# Substitutions in a minibinder against a mycobacterial DUF5642 protein

The target is a DUF5642 family protein from Mycobacterium, possibly a single domain of it.

Target sequence: VGGVGGVGEVGEVAGTAGTAGIGDPAVASAPVALWGFRPGWTSDPAPCGVLADPAPQPRAVRGLSASGSGGIVYVVATAGAHAGVDPGLLDGCGRWRLTSGHSAATVELVGAPEIPGAVTVGLSASITTAVESGTQTEARAHTFVAYLPDSTAAVTLINDPGSPKPPLSPRYAADLLVATVSELRG

Starting minibinder, 68 residues: MRRFRFSIDISEDGRPLARDPSFREMLRLARETLIEMARERGERERFDLELWDSDGRTVSFTAEVDPD

Here is the predicted structure of the unmutated complex.
């Protein structure tokens, strides 16, 4: 188990308040970590978990987060080789589960924007955490990933269901991925 | 035509990183990110931002986007 102080709850994401003291920005920047899951999470089926950690050993990472009313968006770019996405994997990973401690996510494949020269994947994650009172908290995240020849780009949008503001749409996150890839290539 | 005003308040510790070429690229993405969020919302909004890299360097700042 890595991470700071044994924290593992949803809402303690690497790019929000808990990134101080983390020794590996790559681990903290992965979609699974942004969804709030500490190292040691498992997936069912097990092979599907690679979708939530698309660049497990990048040469370099750069990221940004922007938080406002109603949610937070993350944009992460990695450099370095990655395994890509096996098309056969996607056939078996239309819907899968991810768990760690008191938190779980149901992850579904959703449509991703087409980007020339890249494989793209879209993920919708419904995240629940059991808290001390026996109550569940819920969050929804959307992650869109572009796998480029020697890099990845990912946009993760986490909407706050308790906010009075309308949630940002997954289309916003998908469009931002296209803009991100365009910026990285130029 | 819709124009947005974008302002940034960067801490003293963050100013050298904000001028680094790689962080300038991320700042351009941040501007686009915020403008699109403001367009989606249709109102003035203030955001807390953080940029980071593989060396563990971070820059935290706030930005404000105003619809025209």
């Amino acid at each position: 188990v890595g991470g700071v102080g044994g924290v593992g709850e949803v809402g303690e994401v690497a790019g929000t308040a808990g990134t101080a003291g983390i020794g590996d920005p790559a681990v903290a920047s992965a979609p699974v970590a942004l969804w709030g899951f500490r190292p040691g999470w498992t997936s069912d089926p097990a092979p599907c978990g690679v979708l939530a950690d698309p660049a497990p050993q990048p040469r370099a990472v750069r990221g940004l987060s922007a938080s406002g009313s109603g949610g937070i968006v993350y944009v992460v770019a990695t450099a370095g080789a990655h395994a890509g996405v096996d098309p056969g994997l996607l056939d078996g990973c239309g819907r899968w589960r991810l768990t760690s401690g008191h938190s779980a996510a149901t992850v579904e494949l959703v449509g991703a924007p087409e980007i020339p020269g890249a494989v793209t994947v879209g993920l919708s994650a419904s995240i629940t955490t059991a808290v001390e009172s026996g109550t569940q908290t819920e969050a929804r995240a959307h992650t869109f990933v572009a796998y480029l020849p020697d890099s990845t780009a990912a946009v993760t949008l986490i909407n706050d269901p308790g906010s009075p503001k309308p949630p940002l749409s997954p289309r916003y996150a998908a469009d931002l991925l296209v803009a991100t890839v365009s910026e990285l290539r130029g | 035509m819709r124009r947005f005003r974008f302002s940034i308040d960067i801490s003293e510790d963050g100013r050298p990183l904000a001028r680094d070429p790689s962080f300038r690229e991320m700042l351009r993405l941040a501007r686009e990110t915020l403008i699109e969020m403001a367009r989606e919302r249709g109102e003035r909004e203030r955001f807390d931002l953080e940029l980071w890299d593989s060396d563990g360097r971070t820059v935290s700042f706030t930005a404000e986007v105003d619809p025209d």

All structures here are computed, and the effect of each substitution is inferred from a prediction rather than measured.

## R41L

R41L, in the binder's second helix, leaves predicted binding about the same. Arg41 hydrogen-bonds to the backbone of target Ser69 and Pro166 and rests against Leu168. Leucine keeps only the nonpolar contact with Leu168, which suggests that the hydrogen bonds add little on balance. The starting design remains the reference, the best design so far and the one on which each new variant is built.

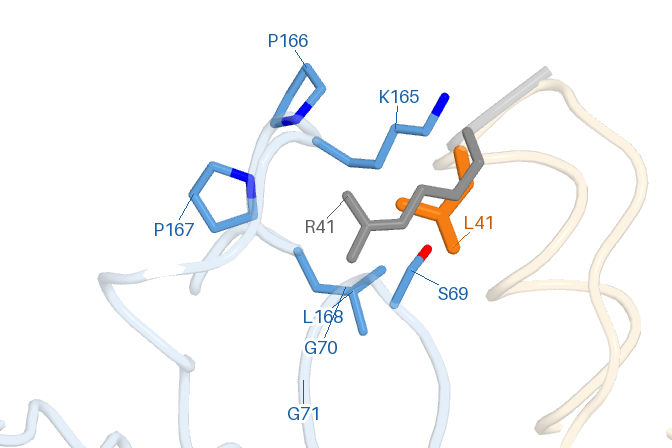
R41L near target Ser69, Pro166 and Leu168, with the old side chain in gray, the new one in orange and target residues in blue. The close-ups each come from a single predicted structure, whose polar contacts are dashed; a bond that most other predictions lack is treated as absent in the text.

## T33V

With T33V, in the same helix, the modelled interaction is essentially unchanged. Both threonine and valine touch target Leu176 and hydrogen-bond to Tyr172 through the binder's backbone. Valine has nearly the same shape with a methyl in place of the hydroxyl, so the hydroxyl appears dispensable. The reference keeps Thr33.

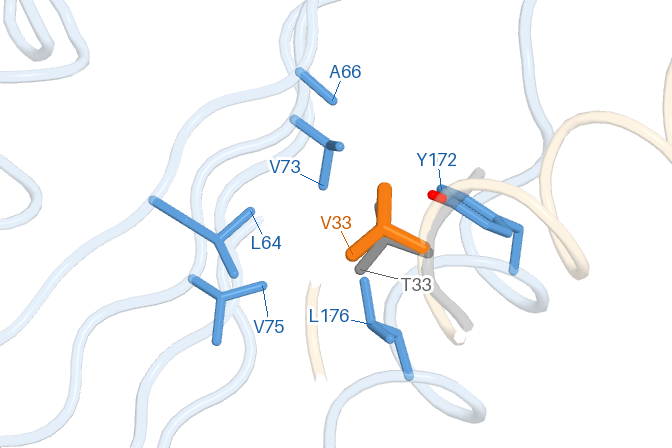
T33V with target Tyr172 and Leu176.

## E25Q

E25Q, earlier in the second helix, is predicted to improve binding. Glu25 forms a salt bridge with target Arg62 and touches Leu184. Gln25 hydrogen-bonds to Arg62 and to the backbone of Glu183, and also lies against that residue. Nearby, binder Ser22 gains a backbone hydrogen bond to Arg62.

An amide can both donate and accept hydrogen bonds, whereas a carboxylate only accepts them. This may let glutamine link the two target residues without bringing a negative charge close to Glu183. The variant becomes the reference.

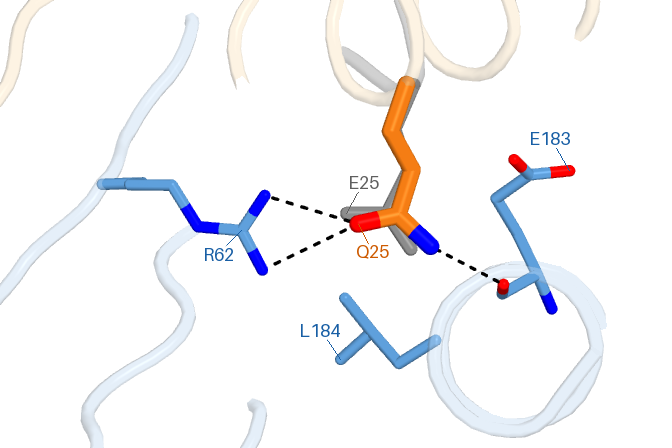
E25Q among target Arg62, Glu183 and Leu184.

## L49I

Predicted binding holds steady with L49I, in the binder's second strand. Isoleucine sits against target Ala66 just as leucine does, although the backbone hydrogen bond between binder Ser22 and target Arg62 disappears. Either branching pattern seems able to cover this small hydrophobic partner. Leu49 stays.

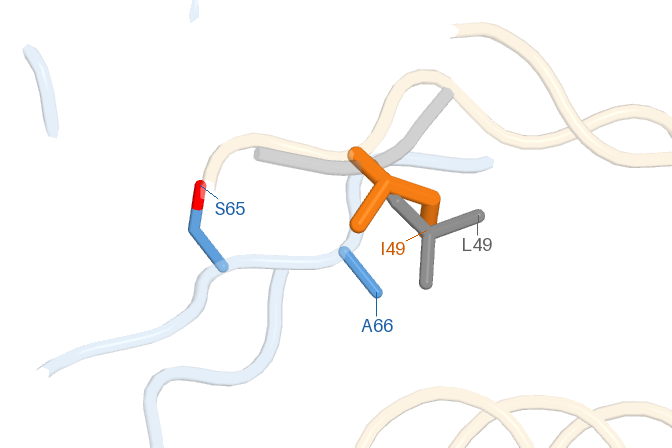
L49I beside target Ser65 and Ala66.

## E50M

E50M, at the next position along the strand, has no clear effect on the modelled interaction. Residue 50 pairs with target Ser65 backbone to backbone, as neighbouring strands do in a sheet. Methionine preserves that pairing, which does not involve the side chain, and adds no contact. The substitution is not carried forward.

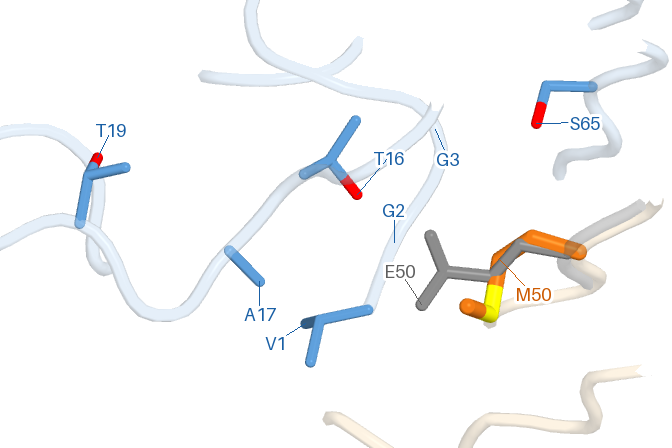
E50M with target Ser65 and N-terminal residues including Val1 and Thr16.

## R28F

The modelled interaction gets weaker with R28F, in the second helix. Arg28 lies along target Glu183 and forms a salt bridge with it. Phenylalanine still touches Glu183 but offers its carboxylate no charged partner, the likely cause of the decline. A new contact between binder Phe47 and target Ser67 does not compensate, and the reference retains Arg28.

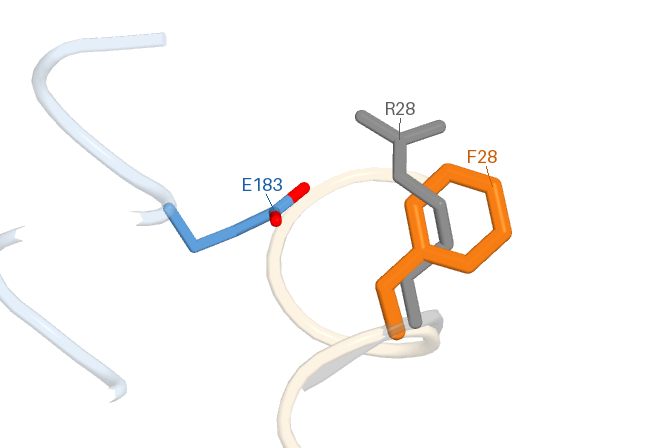
R28F next to target Glu183.

## E43R

E43R reverses a charge in the loop after the second helix, and predicted binding is about the same. The salt bridge from Glu43 to target Lys165 gives way to two positive charges close together. Around target Ser69, binder Arg41 gains a hydrogen bond and Phe47 a contact, while Glu45 loses its bond to the backbone. These shifts may offset the repulsion, or the flexible charged pair may simply matter little. Glu43 is kept.

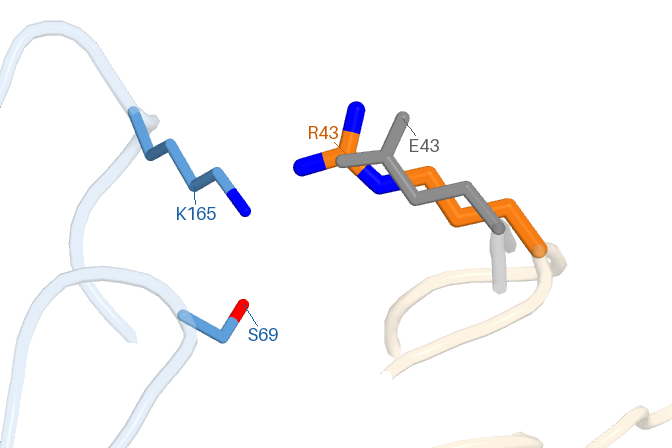
E43R near target Ser69 and Lys165.

## E40R

E40R, late in the second helix, neither strengthens nor weakens the modelled interaction appreciably. In the reference, Glu40 touches target Leu168. Arginine instead lies against Tyr172 and forms a salt bridge with Asp175. The charges are complementary, but the exchange brings no net gain, perhaps because pairing them also costs interactions with water. The reference is unchanged.

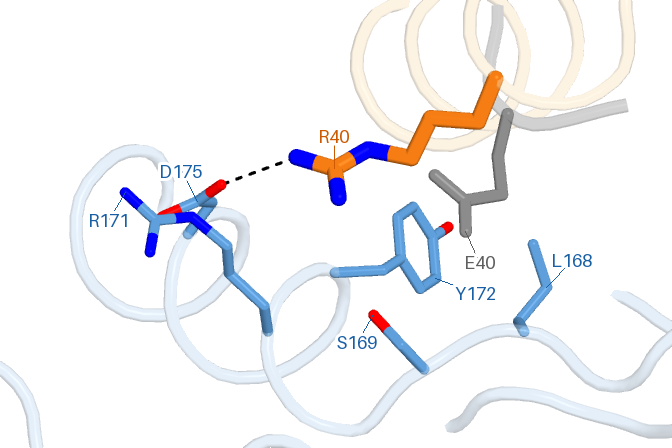
E40R with target Leu168, Tyr172 and Asp175.

## L29K

L29K, midway along the second helix, is predicted to impair binding severely. Leu29 nestles against Thr180 and Glu183 on a target helix. Lysine leaves Thr180, touches Ala179 and Glu183, and makes a salt bridge with the latter. Meanwhile binder Gln25 loses its hydrogen bonds to target Arg62 and Glu183, and Ser22 trades its backbone bond to Arg62 for a side-chain one.

New contacts from binder Ala30 to target Leu64 and from binder Glu40 to target Tyr172 do not rescue the variant. Placing a charge where leucine packed, and unsettling Gln25, probably costs much more than the salt bridge returns. Leu29 stays.

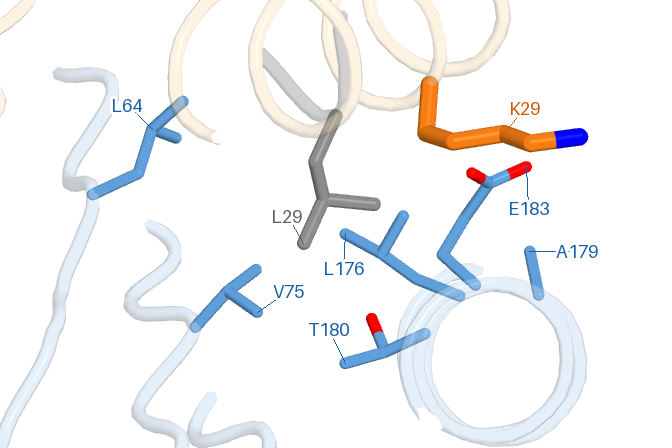
L29K among target Ala179, Thr180 and Glu183.

## L51V

Shortening a side chain in the second strand with L51V makes little difference to predicted binding. Leu51 packs against target Leu64, whereas valine only grazes Gly63 and Leu64. Close packing here seems not to be essential, at least when the replacement is hydrophobic and well suited to a strand. The reference keeps leucine.

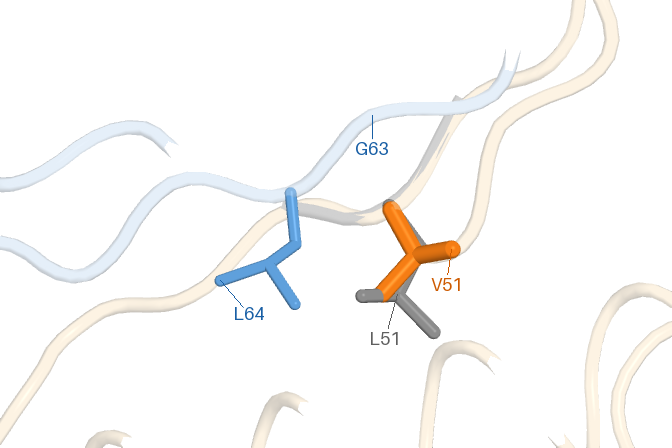
L51V opposite target Gly63 and Leu64.

## L51Q

L51Q, at the same position, is predicted to impair binding. Glutamine still reaches target Leu64, but the binder's helix rearranges its contacts. Arg28 no longer packs against target Glu183, Thr33 loses its backbone hydrogen bond to Tyr172, and Met37 also parts from that tyrosine. Binder Met26, Leu29 and Glu40 pick up target Val75, Ala179 and Tyr172, respectively.

Since the smaller valine is tolerated, polarity is a likelier problem than size: an amide is a poor match for Leu64 and may disturb how the helix sits. The variant is set aside.

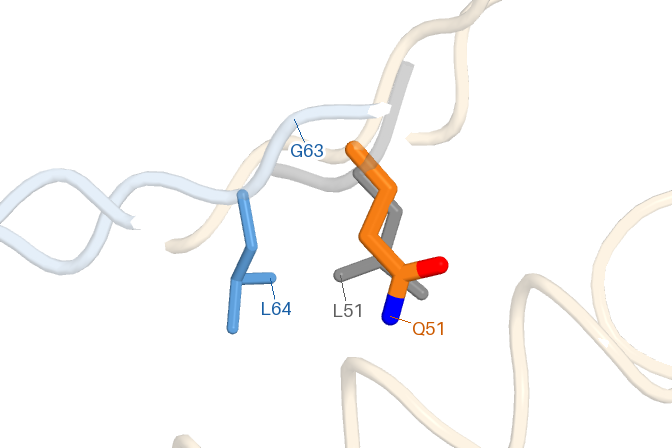
L51Q opposite target Gly63 and Leu64.

## Q25N

Q25N, back in the second helix, makes the modelled interaction weaker. Gln25 hydrogen-bonds to target Arg62 and the Glu183 backbone, but asparagine makes neither bond and hardly reaches Glu183. Binder Asp48 gains a backbone hydrogen bond to target Ser67, without making up the difference. Asparagine carries the same amide on a chain one methylene shorter, so the position appears to need glutamine's reach as well as its chemistry. Gln25 remains.

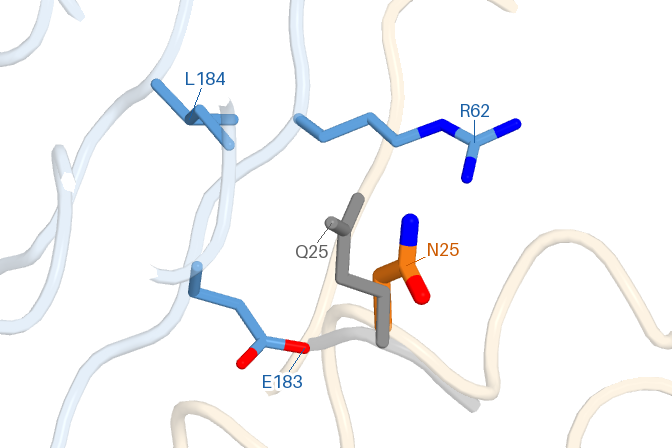
Q25N with target Arg62, Glu183 and Leu184.

## E36L

The modelled interaction gets stronger with E36L, in the second helix. Glu36 touches target Tyr172, and leucine extends that contact to Leu176. Binder Ser22 also gains a hydrogen bond to target Arg62. The tyrosine ring and Leu176 lie one helical turn apart and form a largely nonpolar patch, which a leucine plausibly covers better than a charged glutamate. This variant, carrying E25Q and E36L, is the new reference.

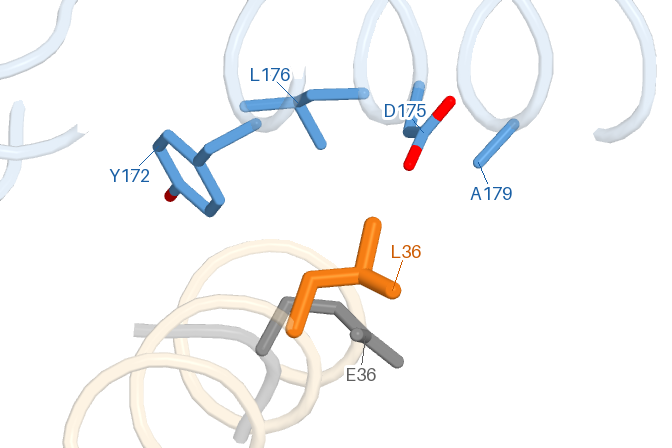
E36L beside target Tyr172, Asp175 and Leu176.

## F47M

F47M, in the second strand, is predicted to improve binding. Phe47 touches only target Gly68, while methionine stretches along Ala66, Ser67 and Gly68. Binder Asp48 gains a backbone hydrogen bond to Ser67, and binder Glu45 loses its hydrogen bonds to target Ser69. A flexible chain may follow this run of small residues more closely than a rigid ring can. F47M joins E25Q and E36L in the reference.

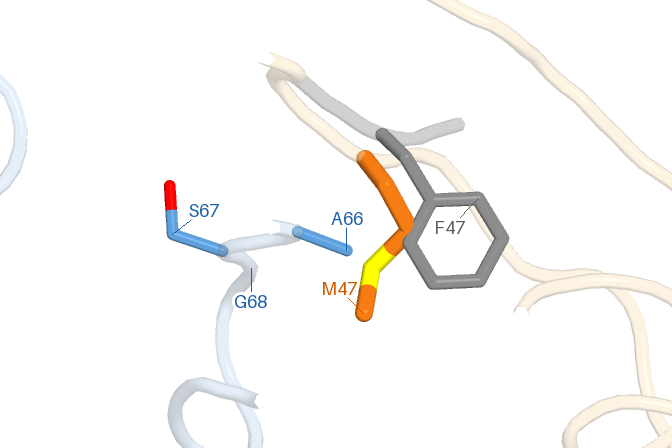
F47M along target Ala66, Ser67 and Gly68.

## W52F

W52F, further along the strand, leaves the modelled interaction about as strong as before. Trp52 hydrogen-bonds to target Ser29, pairs with the Gly63 backbone, and covers Gly63, Leu64 and Ser65. Phenylalanine lacks the indole NH and loses the Ser29 bond, but keeps the backbone pairing and contacts Ser29, Arg62, Gly63 and Leu64. Binder Asp53 and Ser54 gain contacts with target Arg62 and Pro25, respectively. Either aromatic ring seems adequate, and Trp52 is retained.

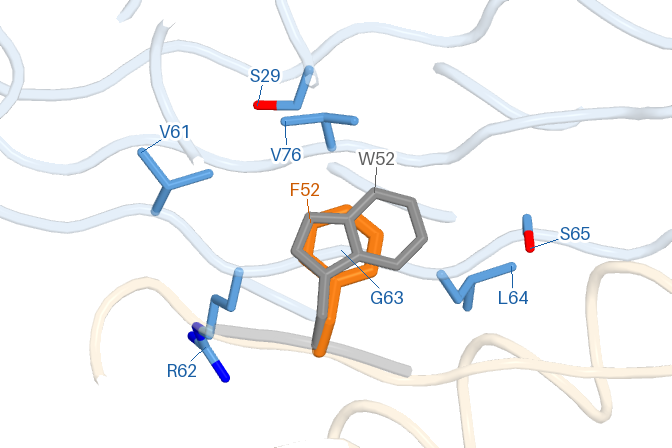
W52F with target Ser29 and the strand from Val61 to Ser65.

## M37A

Trimming the second helix with M37A causes no appreciable change in predicted binding. Even alanine touches target Leu168 and Tyr172, suggesting that the helix lies close enough for a short side chain to serve. Binder Leu36 gains contact with target Asp175, and Arg41 a hydrogen bond to Ser69. In exchange, binder Arg41 and Glu45 lose their interactions with target Lys165, and Met47 leaves Gly68. The reference keeps Met37.

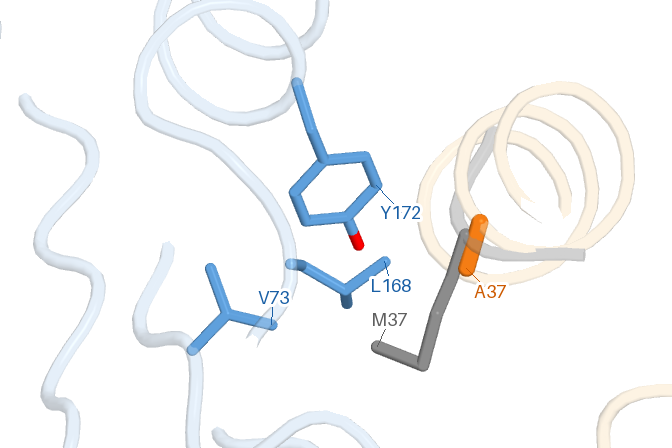
M37A near target Val73, Leu168 and Tyr172.

## E50Y

Predicted binding stays level with E50Y, in the second strand. Like glutamate and methionine, tyrosine maintains the backbone pairing with target Ser65 and adds no side-chain contact. Acidic, aliphatic and aromatic residues fare alike, so this position probably contributes mainly through its backbone. Glu50 stays.

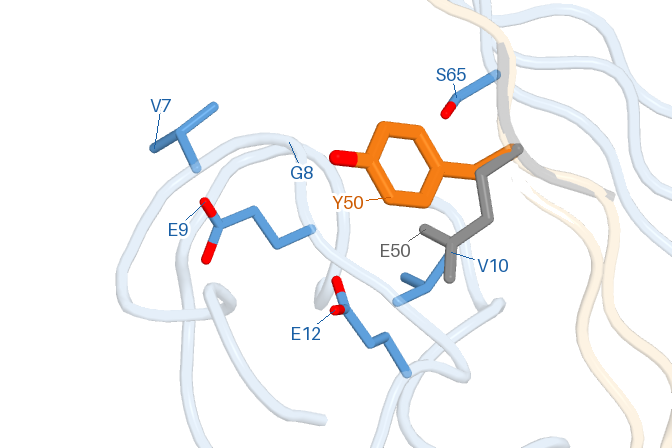
E50Y with target Ser65 and the segment from Val7 to Glu12.

## The resulting design

The best design combines E25Q, E36L and F47M. It is predicted to bind much more strongly than the starting design, and its interface is modelled with confidence.

Final sequence: MRRFRFSIDISEDGRPLARDPSFRQMLRLARETLILMARERGERERMDLELWDSDGRTVSFTAEVDPD

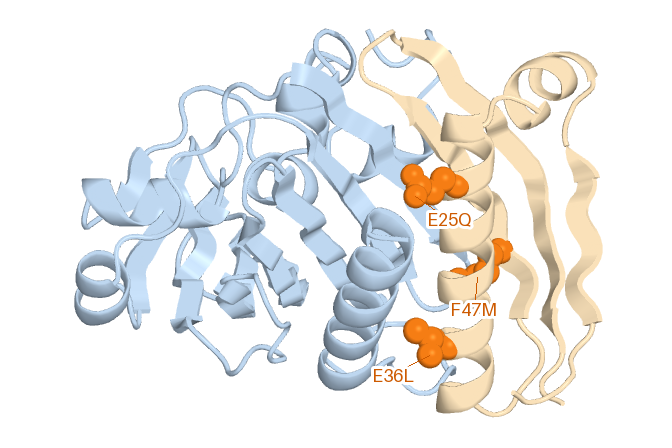
The whole final complex, with the target in pale blue, the binder in pale orange and the side chains that differ from the start as orange spheres.

## What the predictions favor against this target

The predictions favor a binder that pairs a strand with the target's Val61 to Ser67 stretch and lays a helix against its Tyr172 to Leu184 surface. Binder positions 48, 50, 52 and 54 supply the backbone pairing. Along that strand, the preferred side chains are a flexible methionine at 47 and hydrophobic residues at 49 and 51, while either tryptophan or phenylalanine serves at 52.

On the binder's helix, the models favor glutamine at 25 to link target Arg62 and Glu183, arginine at 28 to pair with Glu183, leucine at 29 against Thr180, and leucine at 36 over Tyr172 and Leu176. Binder Met26 also contacts the target strand, but its role is untested. Positions 33, 37, 40, 41, 43 and 50 tolerate the replacements tried, with no predicted gain.

The changes to avoid are lysine at 29 above all, then a polar amide at 51, a shorter amide at 25, and loss of the positive charge at 28. A new salt bridge is not enough to strengthen predicted binding here: the gains come from uncharged side chains whose length and polarity suit the surface they meet.